A leucine at the start of a helix, just past a short loop, marks the binding site on the target, Mini-ribonuclease 3 from Lachnospiraceae. The starting design is a 67-residue minibinder modelled against this leucine and its surroundings. All structures and effects described here are computed predictions, and no binding has been measured.

Target: MAEDLRESLAMQIPPLSLAYVGDSIYDFFIRDRLIRDFSGSLNKINSKKKDLVCAKAQSDIMEYYLEKELLTEEELSVYRRARNHKSQSRSKNSDIGDYRRATGFEAVLGYLHYQNEGERLQRLMEAGLSFLLEREEGK

Starting binder: GKITMTFDAKTAILSIEFNGKKVSKKMSKEEALDFVFDFYDKYKSELKSATASYDEEKEIYTFIFEF

Co-folded model of the target and the binder:
Amino acid sequence: MAEDLRESLAMQIPPLSLAYVGDSIYDFFIRDRLIRDFSGSLNKINSKKKDLVCAKAQSDIMEYYLEKELLTEEELSVYRRARNHKSQSRSKNSDIGDYRRATGFEAVLGYLHYQNEGERLQRLMEAGLSFLLEREEGK
Amino acid sequence: GKITMTFDAKTAILSIEFNGKKVSKKMSKEEALDFVFDFYDKYKSELKSATASYDEEKEIYTFIFEF
């Protein structure tokens, strides 16, 4: 009963509202992690943050999660709802696929936040960051 | 001019020091980092330098801004 109600409440939150919250959660996570792991110029820290939080980066993380099957069926359902949400945004220089996958990524994070799955949320973000940093080291 | 901001994660206190004057306010880490980065974004074109560091043992963030 209580578990069913909790799942229903989080699933009732609109996908783009979940993504709105997830955007802030992920930005804070990256900002805090970069400060803790680096000492030095805020200019360089902020530049690296932008590279790690952009739509392309979030899309790449999401593709990594999907390839490695890291998401539960509930998380996949949230991702698909947000990714497939119709968008009226028109940017001549934007990759619409990246924006949709990034929106889905953010929605999963927002969903986990409202489910009180803080440990799962943290681990998923850490896995995504590790993926991006390891790829960067290979360059 | 030099502004030093420190956030003590154990006490949740952000302190700002400028010209020998110091003000402090209790706030969450999220609020403190939002304030610091908003300040940086607002003044970055006027700054000569801006640095961040973290003391893991004391759990203290330090930000130094020089104009």

The binder's first helix lies across target F28, R31, D32 and I35 and reaches target L42. Its fourth strand and the preceding loop form backbone hydrogen bonds with target G40 and L42, while its fifth strand adds aromatic side chains. Each step mutates the incumbent, the best design so far, and is compared with it. Residues belong to the binder unless labelled as the target's.

## Step 1: Y54K

Y54K sends computed binding sharply down. In the fourth strand, Y54 packs against target R36, whereas the lysine variant cannot be placed reliably on the target. Replacing a ring with a positive charge beside an arginine plausibly trades packing for repulsion.

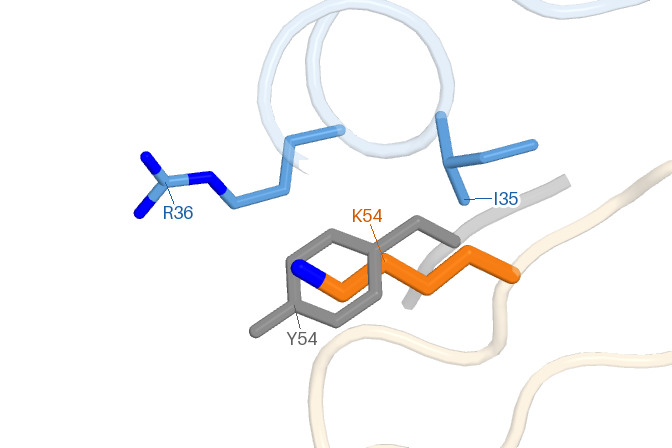
Y54K beside target I35 and R36, with the old side chain in gray, the new one in orange and target residues in blue. Only one of the repeated predictions is pictured each time, with dashes for its possible hydrogen bonds; some don't hold up in repeat predictions, and the text doesn't count them.

## Step 2: E30Q

E30Q is predicted to boost binding greatly, and the variant becomes the incumbent. This helix position rests on target F28 before and after, and Y40 actually loses its hydrogen bond to target N43, so the contacts do not explain the gain. A neutral amide may suit an aromatic face near the acidic target D32 better than a carboxylate does.

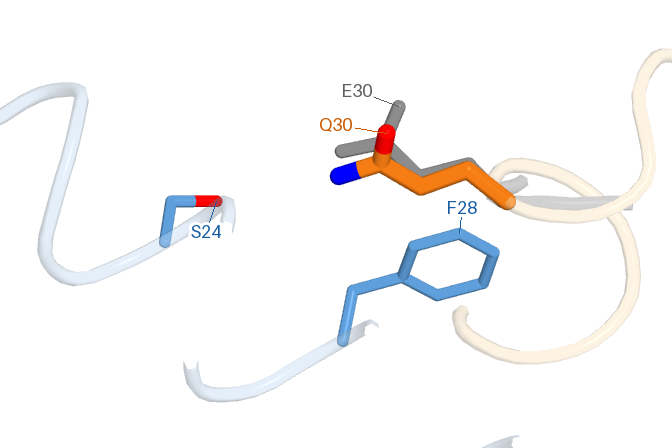
E30Q with target S24 and F28.

## Step 3: K21V

The predicted effect of K21V is strongly negative. K21, in the third strand, has no persistent contact with the target, yet the valine variant yields no dependable complex. The interface offers no explanation, although an effect on the binder's own fold is possible.

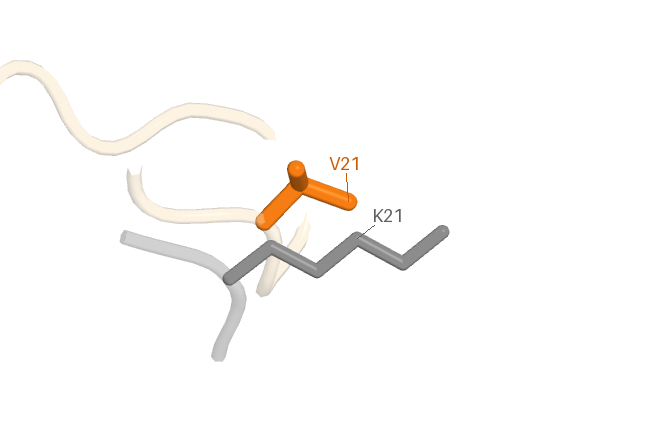
K21V, with no target residue near enough to be drawn.

## Step 4: F37H/F63L

F37H/F63L underperforms in silico by a wide margin. F37, on the helix, spans target R31, I35 and L42; histidine hydrogen-bonds to and packs against the arginine alone. In the fifth strand, position 63 shifts from target I35 to L42. L33 also leaves target I35, though A52 reaches it. Thinner hydrophobic cover of that isoleucine is a likely cost, which cannot be apportioned between the mutations.

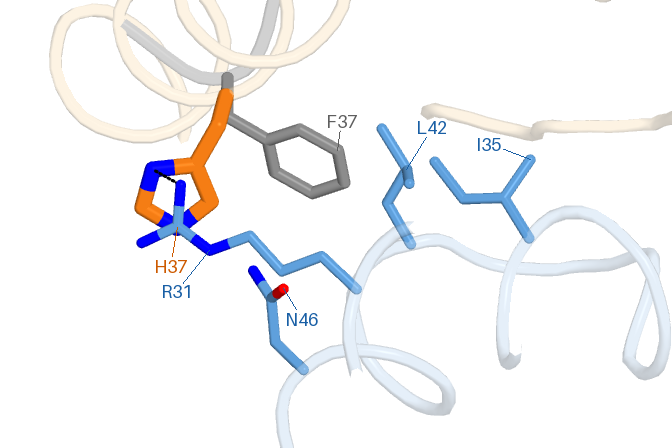
F37H with target R31, I35, L42 and N46.

## Step 5: F37Y/Y40N

F37Y/Y40N leaves computed binding about level, and the incumbent stays. Y37 still covers target R31 and I35, exchanges target L42 for N46, and hydrogen-bonds to the arginine's backbone. One helical turn along, N40 retains contact with target L42 and adds a hydrogen bond to target N43. A52 also meets target I35. The added polar contacts bring no net advantage, perhaps because they offset lost hydrophobic packing.

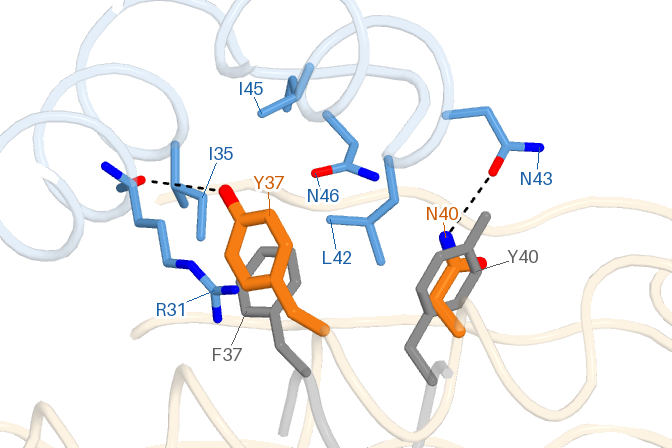
F37Y/Y40N with target R31, I35, L42, N43 and N46.

## Step 6: A52L

A52L is far inferior by the score. A52 makes a backbone hydrogen bond with target G40 and lies against target L42; with leucine, no trustworthy binding mode emerges. The backbones approach closely here, so a bulkier side chain probably lacks room, however well its hydrophobic character matches the surroundings.

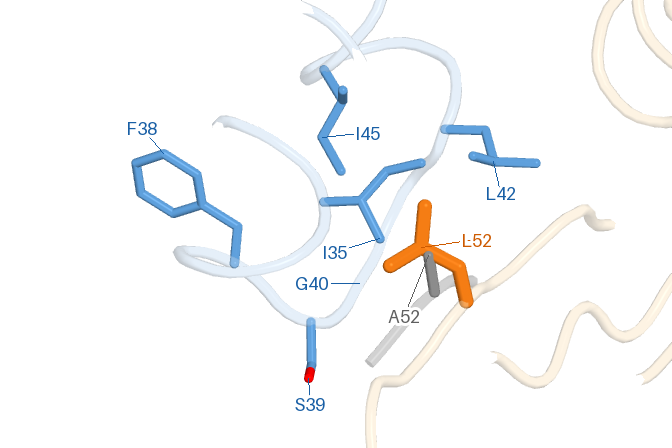
A52L among target I35, G40, L42 and I45.

## Step 7: F37W/A52R

With F37W/A52R, computed binding falls steeply. The modelled complex becomes uncertain, so neither the packing at position 37 nor the backbone bond at 52 can be traced. Arginine is a likely culprit, since it puts length and charge where leucine was already unfavorable, but this pair does not isolate it.

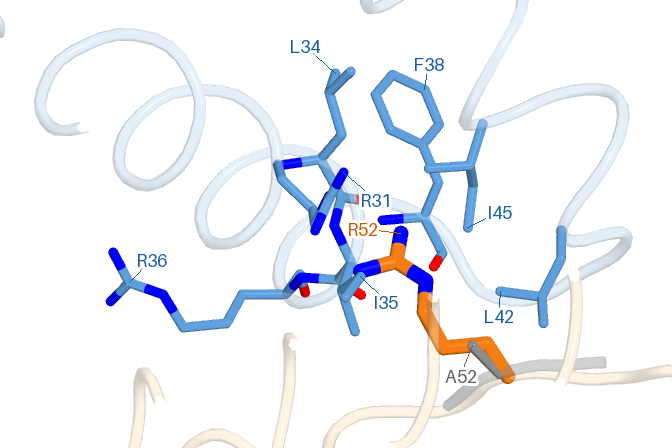
A52R, laid onto the earlier design's pose, with target R31, I35, R36 and L42.

## Step 8: L33V/Y61W

L33V/Y61W is predicted to diminish binding severely. On the helix, L33 touches target F28, D32 and I35. From the fifth strand, Y61 hydrogen-bonds to target D32 and packs against target I35 and R36. The variant has no reliable placement. Valine shortens the reach and favors helices less, while tryptophan removes the hydroxyl and adds bulk; either could be responsible.

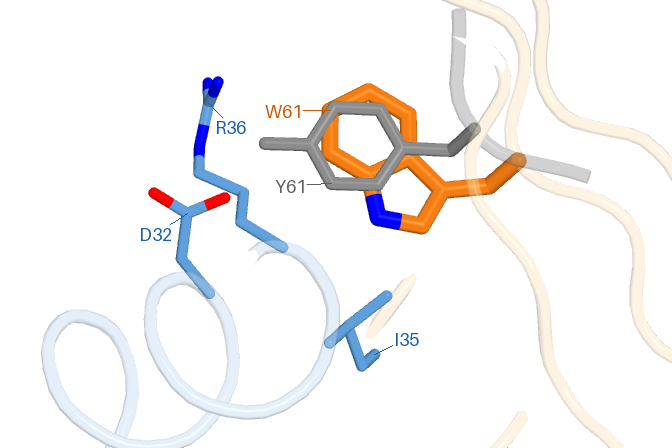
Y61W with target D32, I35 and R36.

## Step 9: L33H/F37Y

L33H/F37Y has a plainly negative predicted effect. H33 keeps target F28, adds target R31 and hydrogen-bonds to target D32, but gives up target I35. Y37 retains only target R31. New contacts from A52 to target I35 and from Y54 to target S39, the latter a backbone hydrogen bond, apparently cannot compensate for both helix positions withdrawing from the isoleucine.

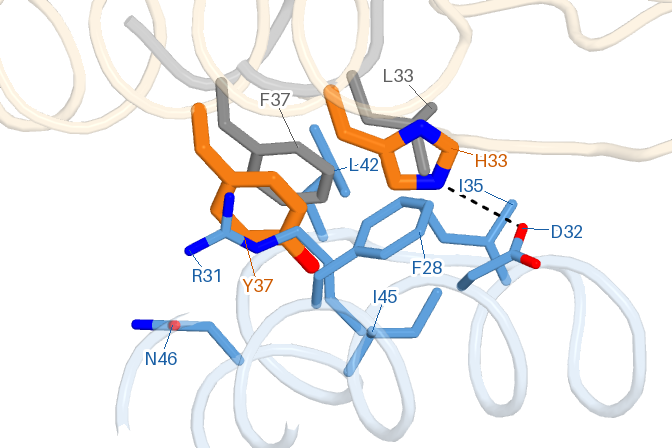
L33H/F37Y with target F28, R31, D32, I35 and L42.

## Step 10: Y61I/F63W

Computed binding goes far down with Y61I/F63W. Both original fifth-strand rings rest on target I35, and their replacement leaves the complex unresolved. Isoleucine cannot donate a hydrogen bond to target D32, and tryptophan may crowd the space at 63, though their separate effects are unknown.

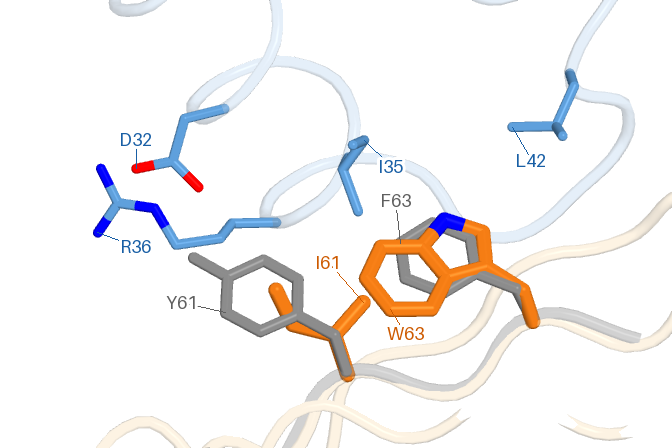
Y61I/F63W, laid onto the earlier design's pose, with target D32, I35, R36 and L42.

## Step 11: Q30V/F37W

Q30V/F37W performs about as well as the incumbent in silico and is not retained. V30 still lies on target F28. W37 preserves contact with target R31, I35 and L42 and extends to target N46. Y40 regains its hydrogen bond to target N43, while A52 replaces L33 against target I35. Tryptophan can evidently fit at 37, which strengthens the suspicion of A52R in step 7.

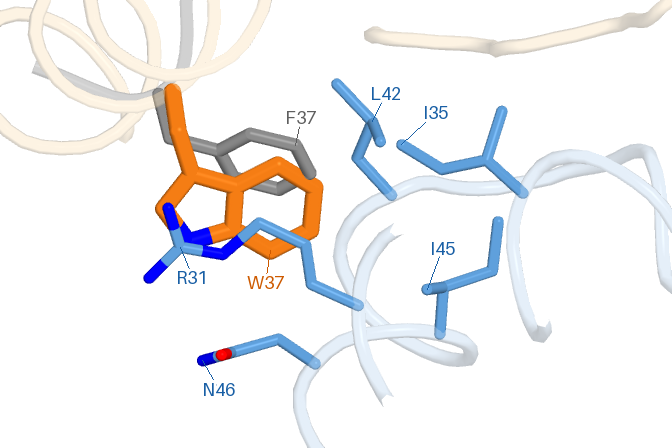
F37W with target R31, I35, L42 and N46.

## Step 12: S53D/Y61R

By the score, S53D/Y61R is greatly inferior. S53, in the fourth strand, only grazes target S39, whereas Y61 sits among target D32, I35 and R36. No credible complex is obtained. Arginine could in principle pair with the target aspartate, but it removes the ring and brings positive charge near target R36. The contribution of S53D is unresolved.

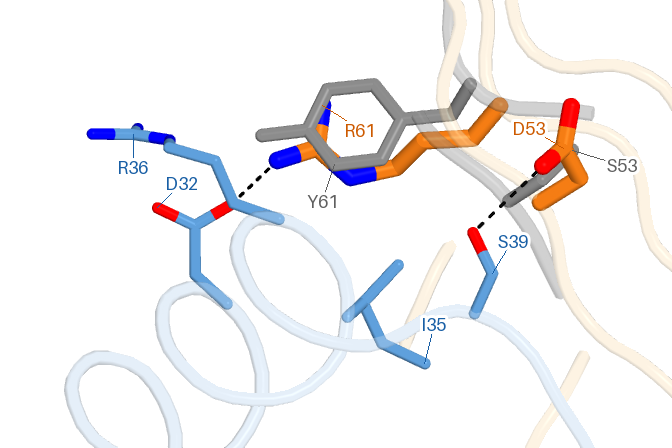
S53D/Y61R with target D32, I35, R36 and S39.

## Step 13: Y54K/Y61L

Y54K/Y61L underperforms heavily in silico. It removes both tyrosines that pack against target R36, together with the hydrogen bond to target D32, and the binder's position becomes uncertain. Y54K alone was already very damaging, so this step says little about leucine at 61 beyond showing no rescue.

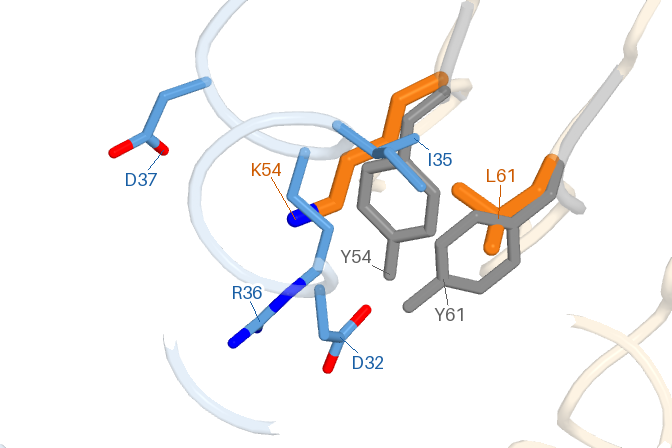
Y54K/Y61L, laid onto the earlier design's pose, with target D32, I35 and R36.

## Step 14: F37E/A52W

For F37E/A52W, the predicted effect is large and negative. The variant has no well-defined binding mode. Glutamate might attract target R31, but would place a charge where F37 covers target I35 and L42. Tryptophan at 52 probably obstructs the close approach to target G40, in keeping with the other enlargements there. Either change might suffice.

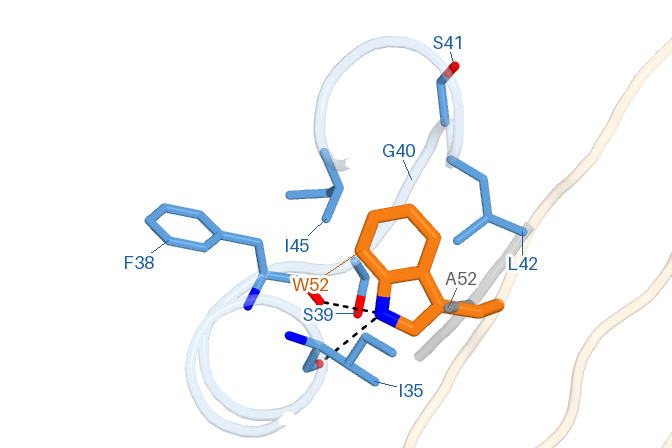
A52W with target I35, S39, G40 and L42.

## Step 15: F37M

F37M alone drives computed binding far down. Methionine touches target R31 but loses target I35 and L42, and L33 also slips off the isoleucine. Relief of the like-charge proximity between K29 and target R36 does not make up for this. Hydrophobicity alone seems insufficient at 37, where a broad, rigid ring is better able to span these residues.

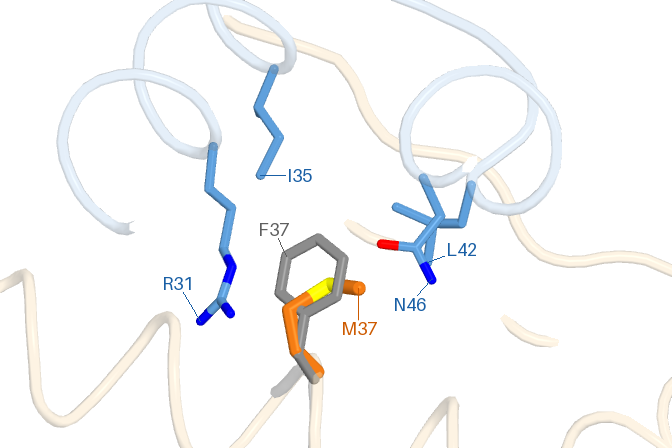
F37M with target R31, I35, L42 and N46.

## Step 16: F37Y/Y54F

F37Y/Y54F is predicted to diminish binding substantially. Y37 keeps target R31 and I35 but loses target L42, while F54 still packs against target R36. A52 gains contact with target I35 as L33 loses it. These modest shifts do not readily explain so large a drop. F37Y was tolerated alongside Y40N, so either the hydroxyl of Y54 matters or the effect of Y37 depends on its neighbors.

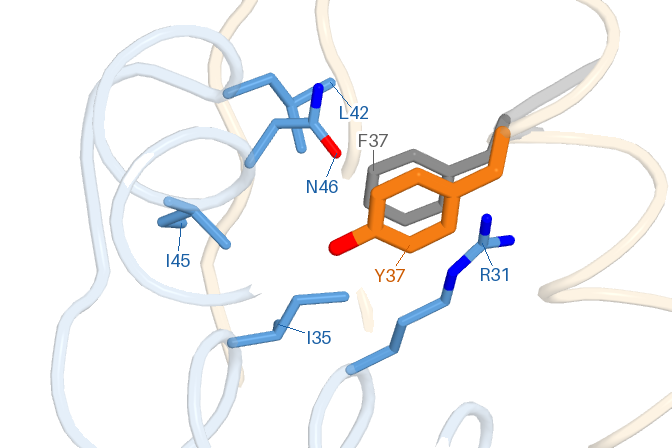
F37Y with target R31, I35, L42 and N46.

## Step 17: Y40F/S49D

Y40F/S49D outperforms the incumbent in silico and replaces it. F40 keeps the packing on target L42 and adds target N43. Position 49, in a loop, has no lasting target contact as serine or aspartate. Elsewhere, Q30 gains a hydrogen bond to target S24. The hydroxyl of Y40 had no steady target partner in the incumbent, so shedding it may help, but an indirect contribution from D49 cannot be excluded.

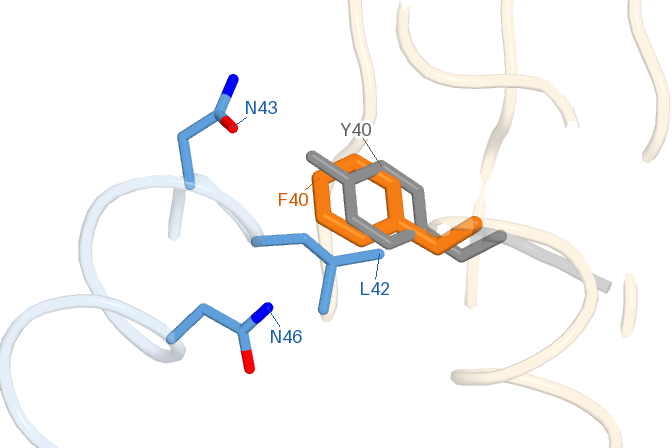
Y40F with target L42, N43 and N46.

## Step 18: L33A/D34Y

L33A/D34Y lowers computed binding drastically. A33 reaches only target F28, giving up target D32 and I35. Its helix neighbor D34 formed a salt bridge with target R31, whereas Y34 makes no sustained contact. The hydrogen bond from Q30 to target S24 also disappears. Lost packing and lost charge pairing probably both contribute, although neither is tested alone.

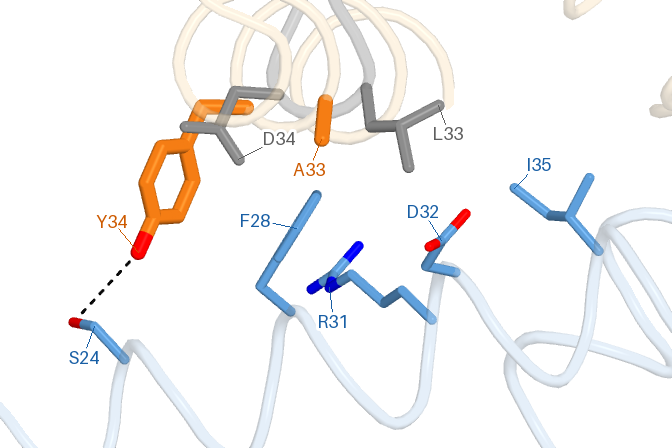
L33A/D34Y with target S24, F28, R31, D32 and I35.

## Step 19: L33F/A50P

L33F/A50P is superior by the score and becomes the incumbent. F33 retains target F28, D32 and I35 and adds target R31. P50 preserves the loop's backbone hydrogen bond and packing with target L42 and also meets target N43. F40 extends to target N46 and Y61 gains a hydrogen bond to target R36, although K44 now lies near the like-charged target K50. A larger ring may fill the site better and proline may stiffen the loop; the gain belongs to the pair.

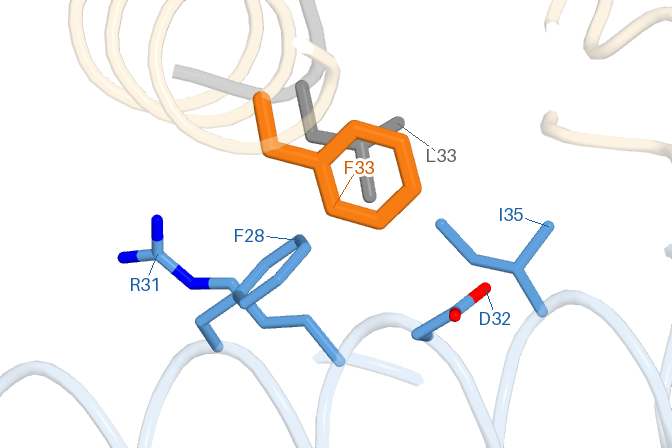
L33F with target F28, R31, D32 and I35.

## The resulting design

The best design overall carries E30Q/L33F/Y40F/S49D/A50P. Its predicted binding is far above that of the starting design, and its interface is modelled with confidence.

Final binder: GKITMTFDAKTAILSIEFNGKKVSKKMSKQEAFDFVFDFFDKYKSELKDPTASYDEEKEIYTFIFEF

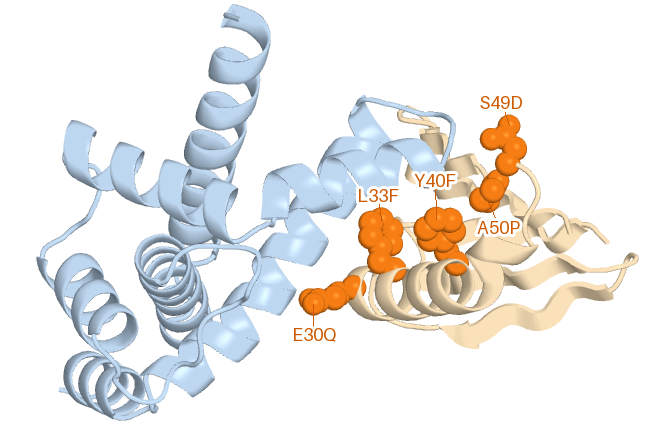
The final complex, with the target in pale blue, the binder in pale orange and side chains that differ from the start as orange spheres.

## What the target favors

The predictions favor broad hydrophobic cover of target F28, I35 and L42, supplied by phenylalanines at binder positions 33, 37, 40, 63 and 65. Position 37 appears to need a large aromatic ring: tryptophan and tyrosine are tolerated in some combinations, but methionine is not. Variants with smaller or more polar residues at 33 all fare worse, though each carries a second mutation. Position 30 favors neutral glutamine over glutamate beside target F28.

Around this core, the favored design pairs D34 with target R31 and K29 with target D32. It keeps Y54 against target R36 and Y61 hydrogen-bonded to target D32 and R36. Every variant replacing either tyrosine scores far lower, although only Y54K is tested singly. The backbone at 50 and 52 bonds to target L42 and G40, with proline accepted at 50 and a small alanine preferred at 52.

The predictions argue against bulk at 52, added positive charge beside target R36, and trading packing on target I35 for hydrogen bonds. They also favor keeping K21 rather than valine, even though it lies outside the interface.